# Heavy- and light-chain mutations in an Fv against the head-to-tail stopper

The target is the head-to-tail stopper from Actinomycetes, which may be shown here as a single domain.

Target sequence: MIGRLYQQQVTIEPFTGEGANGALYGAAVTVRCRVQEAETYKRGRDGSADRHEVTETTTVYMPLATECPPRSRITLPSGQVGTATEVHRRAVPARMAHLEVHVV

Starting antibody Fv, each chain numbered sequentially from its first residue: VH: QVQLVQSGAELKKPGASVKLSCKASGYTSTDDLISWVKQATGQGLEWIGEIDMESGDTYYNEKFKGRATLTADKSTSTAYMELRSLRSEDSAVYFCARRDYETPHDIWGTGTTVTVSS VL: DIQMTQSPSSLSASVGDRVTITCKASDHVKIFLAWYQQKPGQAPRLLISGVDILQTGVPSRFSGSGTGKDYTLTISSLQPEDFATYYCQQDDGVALTFGGGTKVEIK

The two are predicted to dock like this:
């Protein structure tokens, strides 16, 4: 398990379907993860006080067994809430198995 | 306490084969991948391949596929690398290194020197 | 395979200097990026995994950063024991590739 790389946490509300008033979600769960923020490298300079524009493109690495269907609601460590858009299952090799979840 | 013990130096002629060993001691994990890494004198590191000590599954750098063969004996916790059709550019130190899901190569052997000369 | 280009190939520095080493990847590298230190006659030593995760026993003057294709190892205040060769390494689950190395020498 690549769990030592997972030093952050996200909260996932799994998408369960469409209701009359929009998306329906299951119970929130907190999972260990690694968040890779693309926004940090798009607009700012390293070591500067520059404000960064928050992007809707973030990759979250988490255990393969995690329930995170596309359209799940994700609360990032920053407290920002986003939506899982793509979920890539990387099952091979089994010893490096993980999910890559794109969040916008 | 945890260590990888590699076999001794080898002197070979061009065209020969060599089989190096790497014995794990001081731990009992079966989740290990053992990698083999080449370093010619004054050169950088080059990954040859790795073997899953539990399943026996192997993964190779394409450059070495067809010449290198990785095997394991999990009853003795020993990984092997055989390199065939040796040439002078195969002269190098060959390291074995352990990794698992949690860390890249955190334990390294001290290396085995292979010298290929006529 | 993803190629890792390290720069500079060598540098000279004094104790106390801030040292920056870069690796540029030929394609996007995920979080599976590591940095190793190697002294002459020794095996490499893992310093940093997961781009920025300092390994146990590694001094806090070492740090890693980067995303996409561009990755950096920084030594904030160089010490005598830090004169060595440094390698980046990526692992994409298919192949492991190392950078060409950066030799840090005494000025």
């Amino acid at each position: 398990m690549i769990g030592r790389l997972y030093q952050q946490q996200v909260t996932i509300e799994p998408f369960t379907g469409e209701g009359a008033n929009g998306a329906l979600y299951g119970a929130a769960v907190t999972v260990r993860c690694r968040v890779q923020e693309a926004e940090t490298y798009k607009r700012g300079r390293d070591g500067s006080a520059d404000r960064h524009e928050v992007t809707e493109t973030t990759t979250v690495y988490m255990p393969l067994a995690t329930e995170c269907p596309p359209r799940s609601r994700i609360t990032l460590p920053s407290g920002q809430v986003g939506t899982a858009t793509e979920v890539h299952r990387r099952a091979v090799p089994a010893r490096m198995a993980h999910l890559e979840v794109h969040v916008v | 306490q945890v260590q990888l013990v590699q076999s001794g130096a080898e002197l070979k002629k061009p065209g020969a084969s060599v089989k190096l060993s790497c014995k794990a001691s001081g731990y009992t994990s079966t989740d290990d991948l053992i990698s083999w890494v080449k370093q010619a004198t004054g050169q950088g590191l080059e990954w040859i391949g790795e073997i899953d000590m539990e399943s026996g599954d192997t993964y190779y750098n394409e450059k070495f596929k067809g010449r290198a063969t990785l095997t394991a004996d999990k009853s003795t916790s020993t990984a092997y690398m055989e390199l065939r059709s040796l040439r002078s550019e195969d002269s190098a130190v060959y390291f074995c290194a352990r990794r698992d899901y949690e860390t890249p190569h955190d334990i390294w052997g001290t290396g085995t020197t292979v010298t290929v000369s006529s | 395979d993803i190629q890792m280009t390290q720069s500079p190939s060598s540098l000279s520095a004094s104790v106390g200097d801030r040292v920056t080493i870069t690796c540029k990847a030929s394609d996007h590298v995920k979080i599976f990026l590591a940095w190793y230190q190697q002294k002459p006659g020794q095996a490499p030593r893992l310093l940093i995994s997961g781009v920025d995760i300092l390994q146990t026993g590694v001094p806090s003057r070492f740090s890693g950063s980067g995303t996409g294709k561009d990755y950096t190892l920084t030594i904030s205040s160089l010490q005598p024991e830090d004169f060595a060769t440094y390698y980046c390494q990526q692992d994409d689950g298919v192949a492991l590739t190392f950078g060409g190395g950066t030799k840090v020498e005494i000025k």

Binding effects described here are inferred by computation, not observed, and the structures are computed too.

## 1. Heavy-chain Asp31Ile + light-chain Phe32Thr

This double mutant, altered in CDR-H1 and CDR-L1, had much weaker predicted binding than the starting design, which remained the parent. Heavy-chain Asp31 had made no steady contact with the target. Light-chain Phe32 had lain against target Ile2, Leu5, Met96 and His98. In the mutant, neither new residue was placed reliably enough for its contacts to be read. Threonine is small and polar, so it was probably a poor substitute for an aromatic ring in this largely hydrophobic pocket, although the pairing leaves the share of each mutation open.

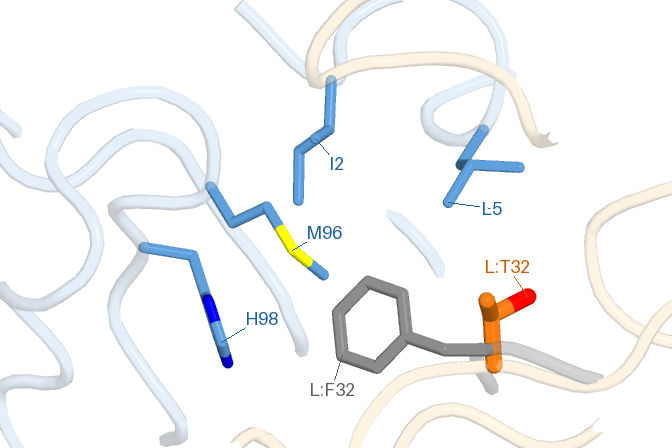
Light-chain Phe32Thr laid onto the earlier design's pose, with the old side chain gray, the new one orange, and target Ile2, Leu5, Met96 and His98 blue. Each close-up shows one of several predicted models, with close polar atoms joined by dashes; the discussion ignores those that don't recur across predictions.

## 2. Light-chain Phe32Leu

With this single mutation in CDR-L1, the modelled interface deteriorated sharply, and the starting design was kept as the parent. Phe32 had touched target Ile2, Leu5, Met96 and His98; for Leu32 the model gave no dependable placement. Leucine is hydrophobic as well, so loss of greasy character cannot be the explanation. The likelier one is that the site favors the larger, flat aromatic ring, but without a trustworthy pose the contacts cannot confirm it.

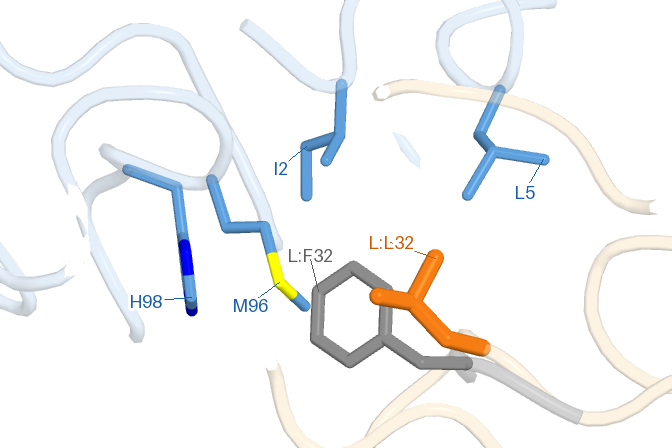
Light-chain Phe32Leu, shown with target Ile2, Leu5, Met96 and His98.

## 3. Heavy-chain Asp52Gly

Removing this acidic side chain from CDR-H2 left predicted binding about the same, and the parent did not change. Heavy-chain Asp52 had no steady contact with the target, and neither did Gly52. Target Arg95 is the nearest residue of interest, and an acid might have been expected to help there, but no salt bridge was modelled for Asp52. With no contact to lose, a flat result is unsurprising.

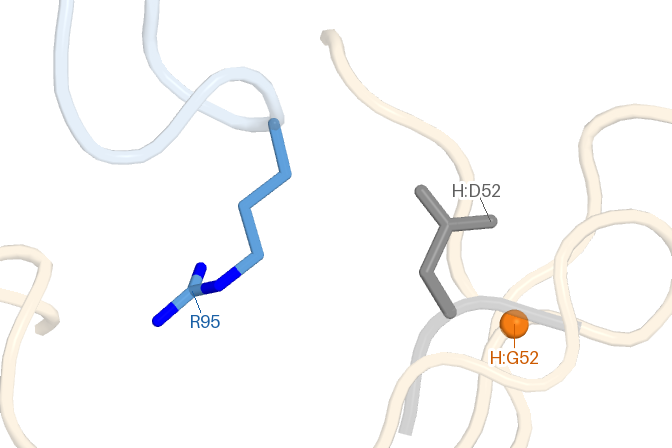
Heavy-chain Asp52Gly, shown with target Arg95.

## 4. Heavy-chain Leu33Tyr + light-chain Ser49Met

The modelled interface improved in this double mutant, which became the new parent carrying both mutations. In CDR-H1, Leu33 had rested against target Arg95, and Tyr33 kept that contact. In the light-chain framework, just before CDR-L2, Ser49 had made only marginal contact with target Leu5, whereas Met49 lay against both Arg4 and Leu5. Elsewhere, heavy-chain Tyr59 came to rest on target Pro93, and the side chain of heavy-chain Tyr101 hydrogen-bonded to the backbone of target Ala97. Methionine's longer, hydrophobic side chain plausibly covered more of the target than serine could, but the two mutations were never separated, so neither can claim the gain.

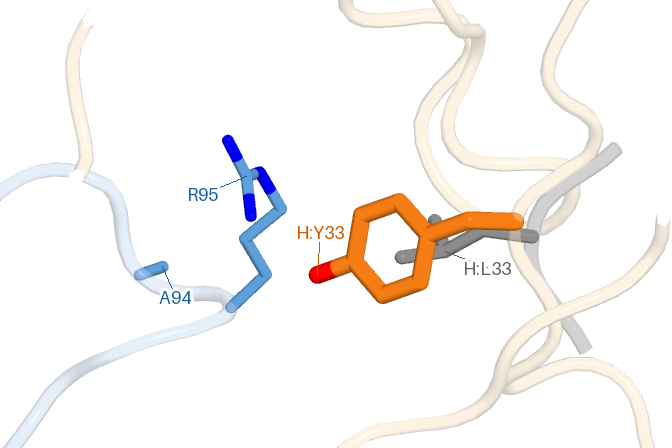
Heavy-chain Leu33Tyr, shown with target Ala94 and Arg95.

## 5. Heavy-chain Tyr101Phe + light-chain Thr56Val

Predicted binding was essentially level with the parent, so neither mutation was carried forward. Tyr101, in CDR-H3, had lain against target Arg95 and hydrogen-bonded to the backbone of target Ala97. Phe101 kept the Arg95 contact but, lacking a hydroxyl, could not make the hydrogen bond. Light-chain residue 56, in CDR-L2, had no steady target contact as either threonine or valine. A new hydrogen bond from heavy-chain Thr103 to target Arg4 may have offset the loss, though that is only a guess.

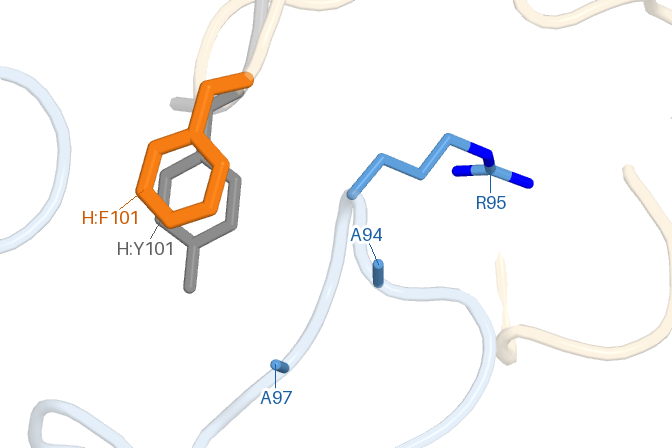
Heavy-chain Tyr101Phe, shown with target Ala94, Arg95 and Ala97.

## 6. Light-chain Ile31Leu

This mutation in CDR-L1 gave weaker predicted binding, and the parent stayed in place. Ile31 had been in contact with target Leu5, Arg34, Gln36 and Tyr61. Leu31 kept all of these except Gln36. On the heavy chain, Tyr59 lost its contact with target Pro93, and Tyr101 lost its hydrogen bond to the backbone of Ala97. Isoleucine and leucine are equally hydrophobic and the same size, so the difference probably lies in side-chain shape.

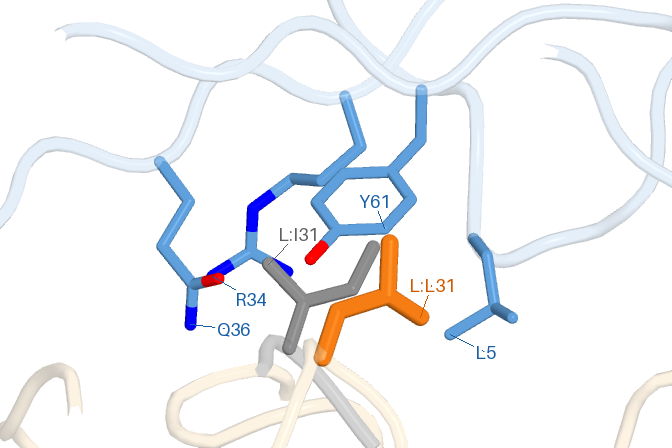
Light-chain Ile31Leu, shown with target Leu5, Arg34, Gln36 and Tyr61.

## 7. Light-chain Gln55Glu

The modelled interface improved with this one mutation in CDR-L2, and the mutant became the parent. Gln55 had made no steady contact with the target, while Glu55 formed a salt bridge with target Arg4. On the heavy chain, Tyr101 now reached target Met1, and Glu102 both touched and hydrogen-bonded to target Tyr6. The most direct explanation is charge: glutamine is neutral, whereas glutamate carries the negative charge that a basic arginine attracts.

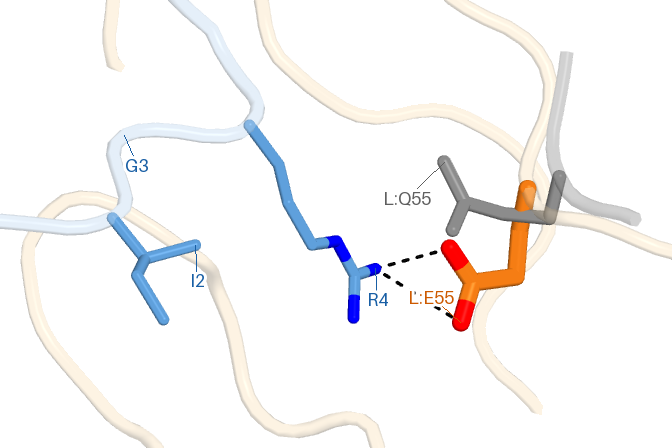
Light-chain Gln55Glu, shown with target Ile2, Gly3 and Arg4.

## 8. Heavy-chain Asp106Gly + light-chain Asp91Gly

Predicted binding was weaker once these two acids were removed, one from CDR-H3 and one from CDR-L3, and the parent was retained. Heavy-chain Asp106 had formed a salt bridge with target Arg4; Gly106 made no steady contact. Light-chain Asp91 had paired with target Arg95 and lain against Met96, whereas Gly91 only grazed Met96. Several heavy-chain contacts with Arg95, from Tyr33, Arg99 and Glu102, also disappeared, while Tyr59 and the backbone of light-chain Val94 picked up new ones. Losing two negative charges opposite arginines fits the decline, but this mutant alone cannot divide the blame.

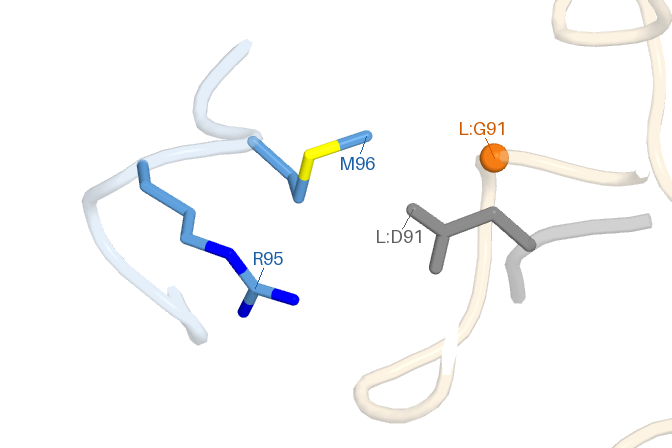
Light-chain Asp91Gly, shown with target Arg95 and Met96.

## 9. Light-chain Ile53Val

Shortening this CDR-L2 side chain made the modelled interface deteriorate, so the parent was unchanged. Ile53 had touched target Leu5 and Gln7. Val53 lost both and made only slight contact with target Arg34. Heavy-chain Thr103 also came away from target Arg4. Valine is hydrophobic but smaller than isoleucine, and the missing bulk is a reasonable explanation for the lost contacts.

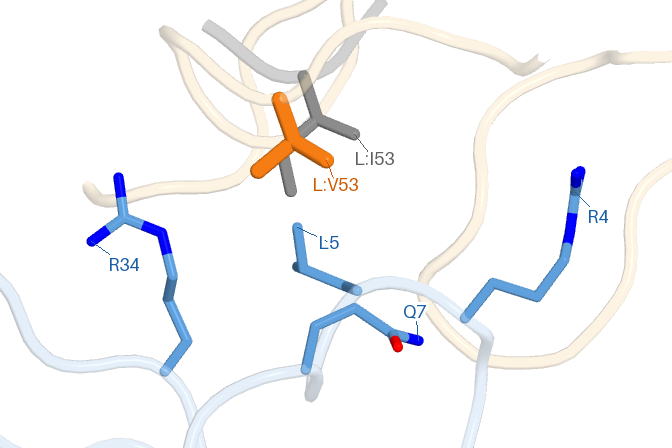
Light-chain Ile53Val, shown with target Arg4, Leu5, Gln7 and Arg34.

## 10. Light-chain Phe32Leu

Tried again on the improved parent, this CDR-L1 mutation once more made predicted binding much weaker, and it was not kept. This time the contacts could be read. Phe32 had lain against target Leu5, Met96 and His98; Leu32 held on to Leu5 and Met96 but lost His98. On the heavy chain, Tyr33 and Arg99 lost contacts with Arg95, and Glu102 lost its hydrogen bond to Tyr6. The result again suggests that hydrophobicity is not enough here and that an aromatic ring, which can stack on His98, suits the site better.

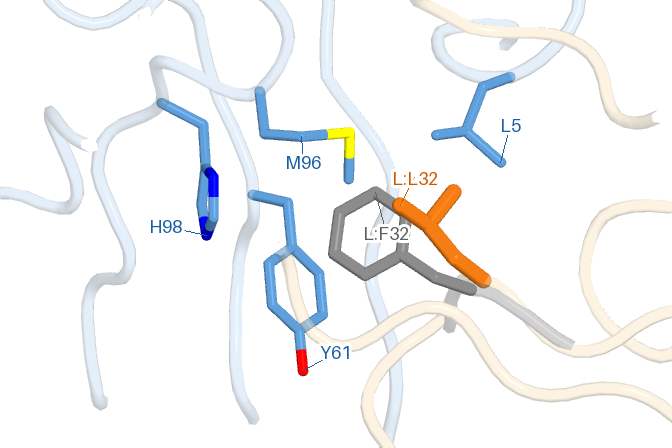
Light-chain Phe32Leu, shown with target Leu5, Tyr61, Met96 and His98.

## 11. Heavy-chain Tyr101Asp + light-chain Phe32Lys

The modelled interface deteriorated severely in this double mutant, leaving the parent as it was. In CDR-H3, Tyr101 had touched target Met1 and Arg95, and Asp101 kept only Arg95. In CDR-L1, Lys32 retained the contacts with Leu5 and Met96 but not the one with His98. Heavy-chain Tyr33, Glu50 and Arg99 all lost contacts with Arg95. Lysine is long but charged and has no ring, so it was probably ill-suited to a mostly hydrophobic pocket. How much the aspartate contributed is unknown.

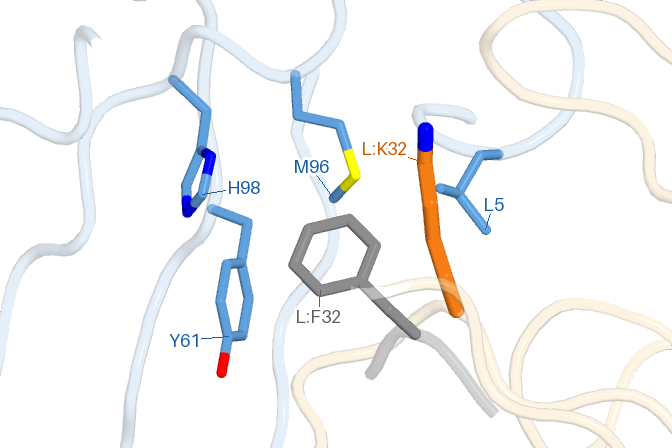
Light-chain Phe32Lys, shown with target Leu5, Tyr61, Met96 and His98.

## 12. Heavy-chain Tyr33Trp + heavy-chain Tyr101Met

Predicted binding was about equal to the parent's, and neither mutation was adopted. Tyr33, in CDR-H1, had rested on target Arg95 and hydrogen-bonded to its backbone. Trp33 gave up that bond but touched both Ala94 and Arg95. In CDR-H3, Met101 kept Tyr101's contact with Arg95 and lost the one with Met1. Heavy-chain Glu102 and Thr103 also lost contacts, while light-chain Ile31 gained one with target Leu5. Large side chains at both positions may have preserved enough contact with Arg95 to hold the result level.

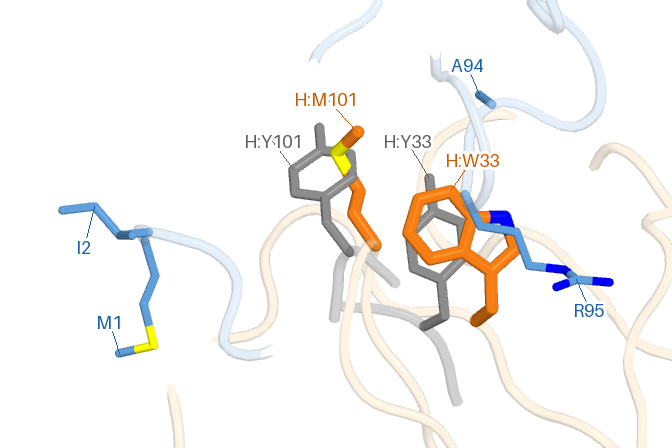
Heavy-chain Tyr33Trp and Tyr101Met, shown with target Met1, Ile2, Ala94 and Arg95.

## 13. Light-chain Phe32Ser + light-chain Met49Asp

This pair, in CDR-L1 and the adjoining framework, made predicted binding much weaker, and the parent was kept. Phe32 had touched target Leu5, Met96 and His98, and Met49 had covered Arg4 and Leu5. Neither Ser32 nor Asp49 was positioned with enough certainty to describe its contacts. Both mutations swapped a hydrophobic side chain for a polar or charged one beside Leu5, which probably hurt, but their separate effects cannot be told apart.

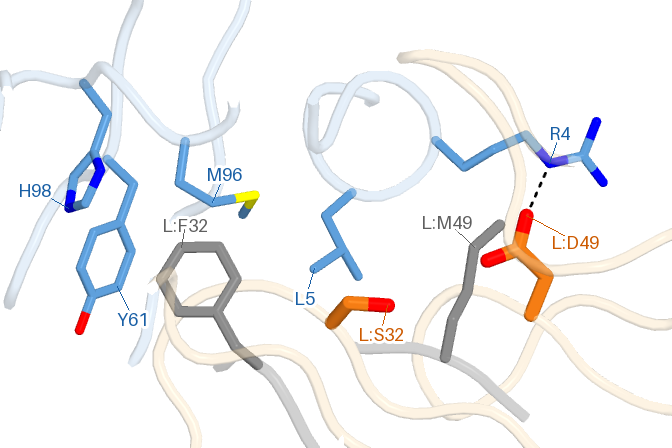
Light-chain Phe32Ser and Met49Asp, shown with target Arg4, Leu5, Tyr61, Met96 and His98.

## 14. Light-chain Asp91Gly

On its own, this CDR-L3 mutation weakened predicted binding, and the parent stood. Asp91 had formed a salt bridge with target Arg95 and lain against Met96; Gly91 lost the first and barely kept the second. Heavy-chain Tyr33 and Arg99 lost contacts with Arg95, and Tyr101 lost Met1, although heavy-chain Tyr59 and light-chain Ile31 and Val94 gained some. Since heavy-chain Asp106 was intact here, losing Asp91 was enough to cause a decline, most simply through the missing negative charge.

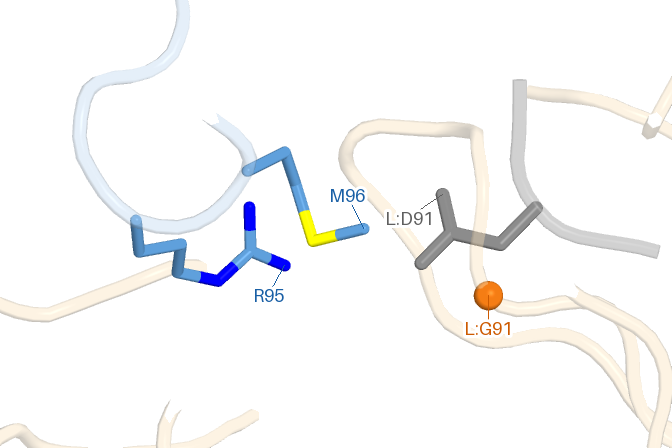
Light-chain Asp91Gly, shown with target Arg95 and Met96.

## 15. Light-chain Gly50Glu

Predicted binding was far weaker with glutamate at this CDR-L2 position, and the parent was not replaced. The backbone of Gly50 had hydrogen-bonded to target Arg34, but no reliable pose emerged for Glu50. On charge alone, an acid near Arg34 might look attractive. The more likely problem was bulk, as glycine has no side chain to accommodate and glutamate has a long one.

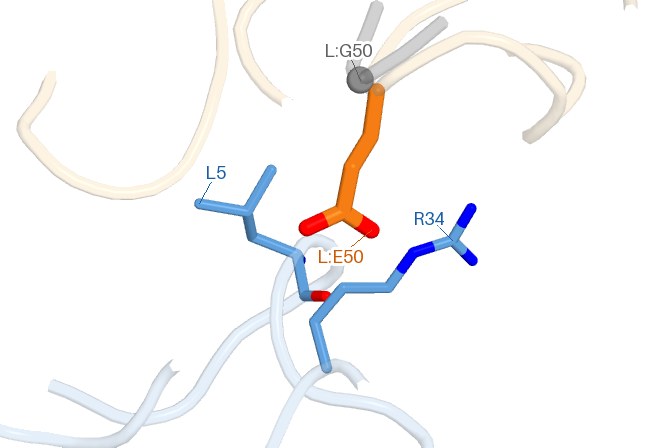
Light-chain Gly50Glu, shown with target Leu5 and Arg34.

## 16. Heavy-chain Arg99Pro

The modelled interface improved with this CDR-H3 mutation, and the mutant became the parent. Arg99 had lain against target Arg95 despite their like charges. Pro99 kept the contact without the positive charge. Heavy-chain Tyr33 also reached target Pro93, heavy-chain Glu102 moved from Tyr6 to Arg4, and the backbone of light-chain Val29 hydrogen-bonded to target Gln36. Relief of repulsion between two arginines is the simplest explanation.

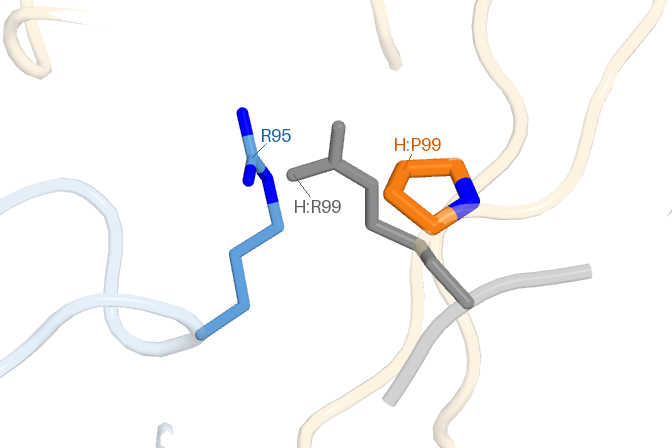
Heavy-chain Arg99Pro, shown with target Arg95.

## 17. Heavy-chain Glu102Asp

Predicted binding hardly differed from the parent's, so this CDR-H3 mutation was left out. Glu102 had rested on target Arg4. Asp102, which has the same charge but a shorter side chain, made only faint contact with target Met1, Ile2, Gly3 and Arg4. Light-chain Thr67 also lost its contact with target Glu37. The contacts alone would suggest a small loss, and they do not explain why none was predicted.

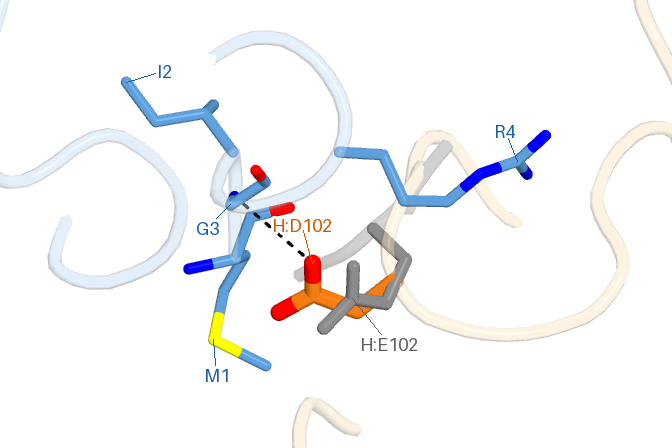
Heavy-chain Glu102Asp, shown with target Met1, Ile2, Gly3 and Arg4.

## 18. Heavy-chain Tyr59Asn + light-chain Asp52Pro

This double mutant, altered in CDR-H2 and CDR-L2, showed much weaker predicted binding, and the parent was kept. Heavy-chain Tyr59 had lain against target Val92 and Pro93, while Asn59 made no steady contact. Light-chain Asp52 had formed a salt bridge with target Arg34, which uncharged Pro52 could not replace. New contacts from light-chain His28, Lys30 and Ile31 did not make up the difference. Both losses plausibly mattered, but their shares are unknown.

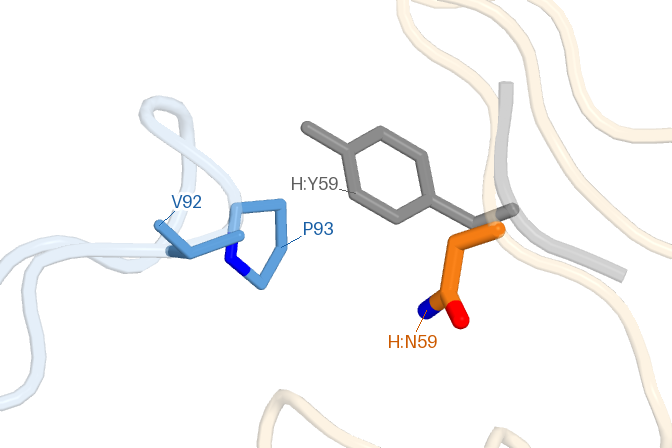
Heavy-chain Tyr59Asn, shown with target Val92 and Pro93.

## Final design

The best design was the mutant from trial 16. It combined heavy-chain Leu33Tyr and Arg99Pro with light-chain Ser49Met and Gln55Glu. Its predicted binding was far stronger than the starting design's, though confidence in the modelled interface was only moderate.

Final sequence: VH: QVQLVQSGAELKKPGASVKLSCKASGYTSTDDYISWVKQATGQGLEWIGEIDMESGDTYYNEKFKGRATLTADKSTSTAYMELRSLRSEDSAVYFCARPDYETPHDIWGTGTTVTVSS VL: DIQMTQSPSSLSASVGDRVTITCKASDHVKIFLAWYQQKPGQAPRLLIMGVDILETGVPSRFSGSGTGKDYTLTISSLQPEDFATYYCQQDDGVALTFGGGTKVEIK

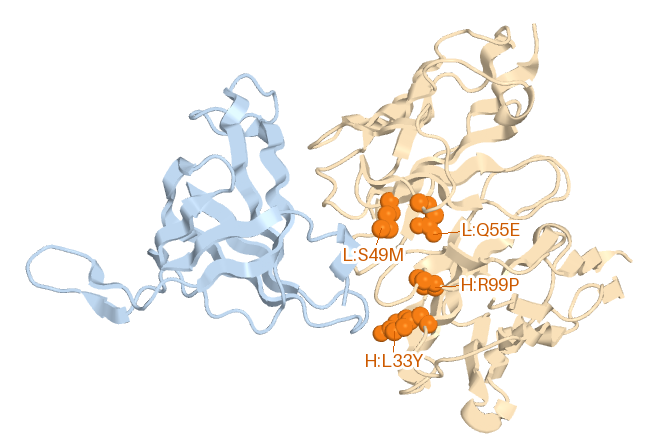
The whole final complex, with the target pale blue, the binder pale orange, and the side chains that differ from the start as orange spheres.

## What this target wants from a binder

The predictions favor a light chain that fills the hydrophobic patch around target Leu5, Met96 and His98. Phe32 is its clearest requirement: leucine alone failed twice, and threonine, lysine and serine failed in combination with other mutations. An aromatic side chain is therefore the safe choice. Ile31 and Ile53 also appear closely fitted, since even leucine and valine, respectively, cost predicted binding. At position 50, glycine is favored and glutamate is best avoided. Methionine at position 49 came in with a favorable pair, but its own value remains unproven.

Around the patch, the target presents arginines, and the predictions favor meeting them with acids. Light-chain Glu55 opposite Arg4 and Asp91 opposite Arg95 have the best support, each from a single mutation. Light-chain Asp52 opposite Arg34 and heavy-chain Asp106 opposite Arg4 are sensible to keep, but were tested only alongside other changes. An acid is not useful everywhere: heavy-chain Asp52 touched nothing and could be lost without predicted cost.

On the heavy chain, the predictions favor large side chains at positions 33 and 101 to cover Arg95, with some tolerance: tryptophan at 33 together with methionine at 101 held level, as did phenylalanine at 101 alongside a light-chain change. Aspartate at 101 appeared only in a poor combination. Position 99 should not carry a positive charge toward Arg95, and proline served better than arginine. Tyr59 is worth keeping against Val92 and Pro93, though its importance was not isolated, while position 102 accepted either glutamate or aspartate.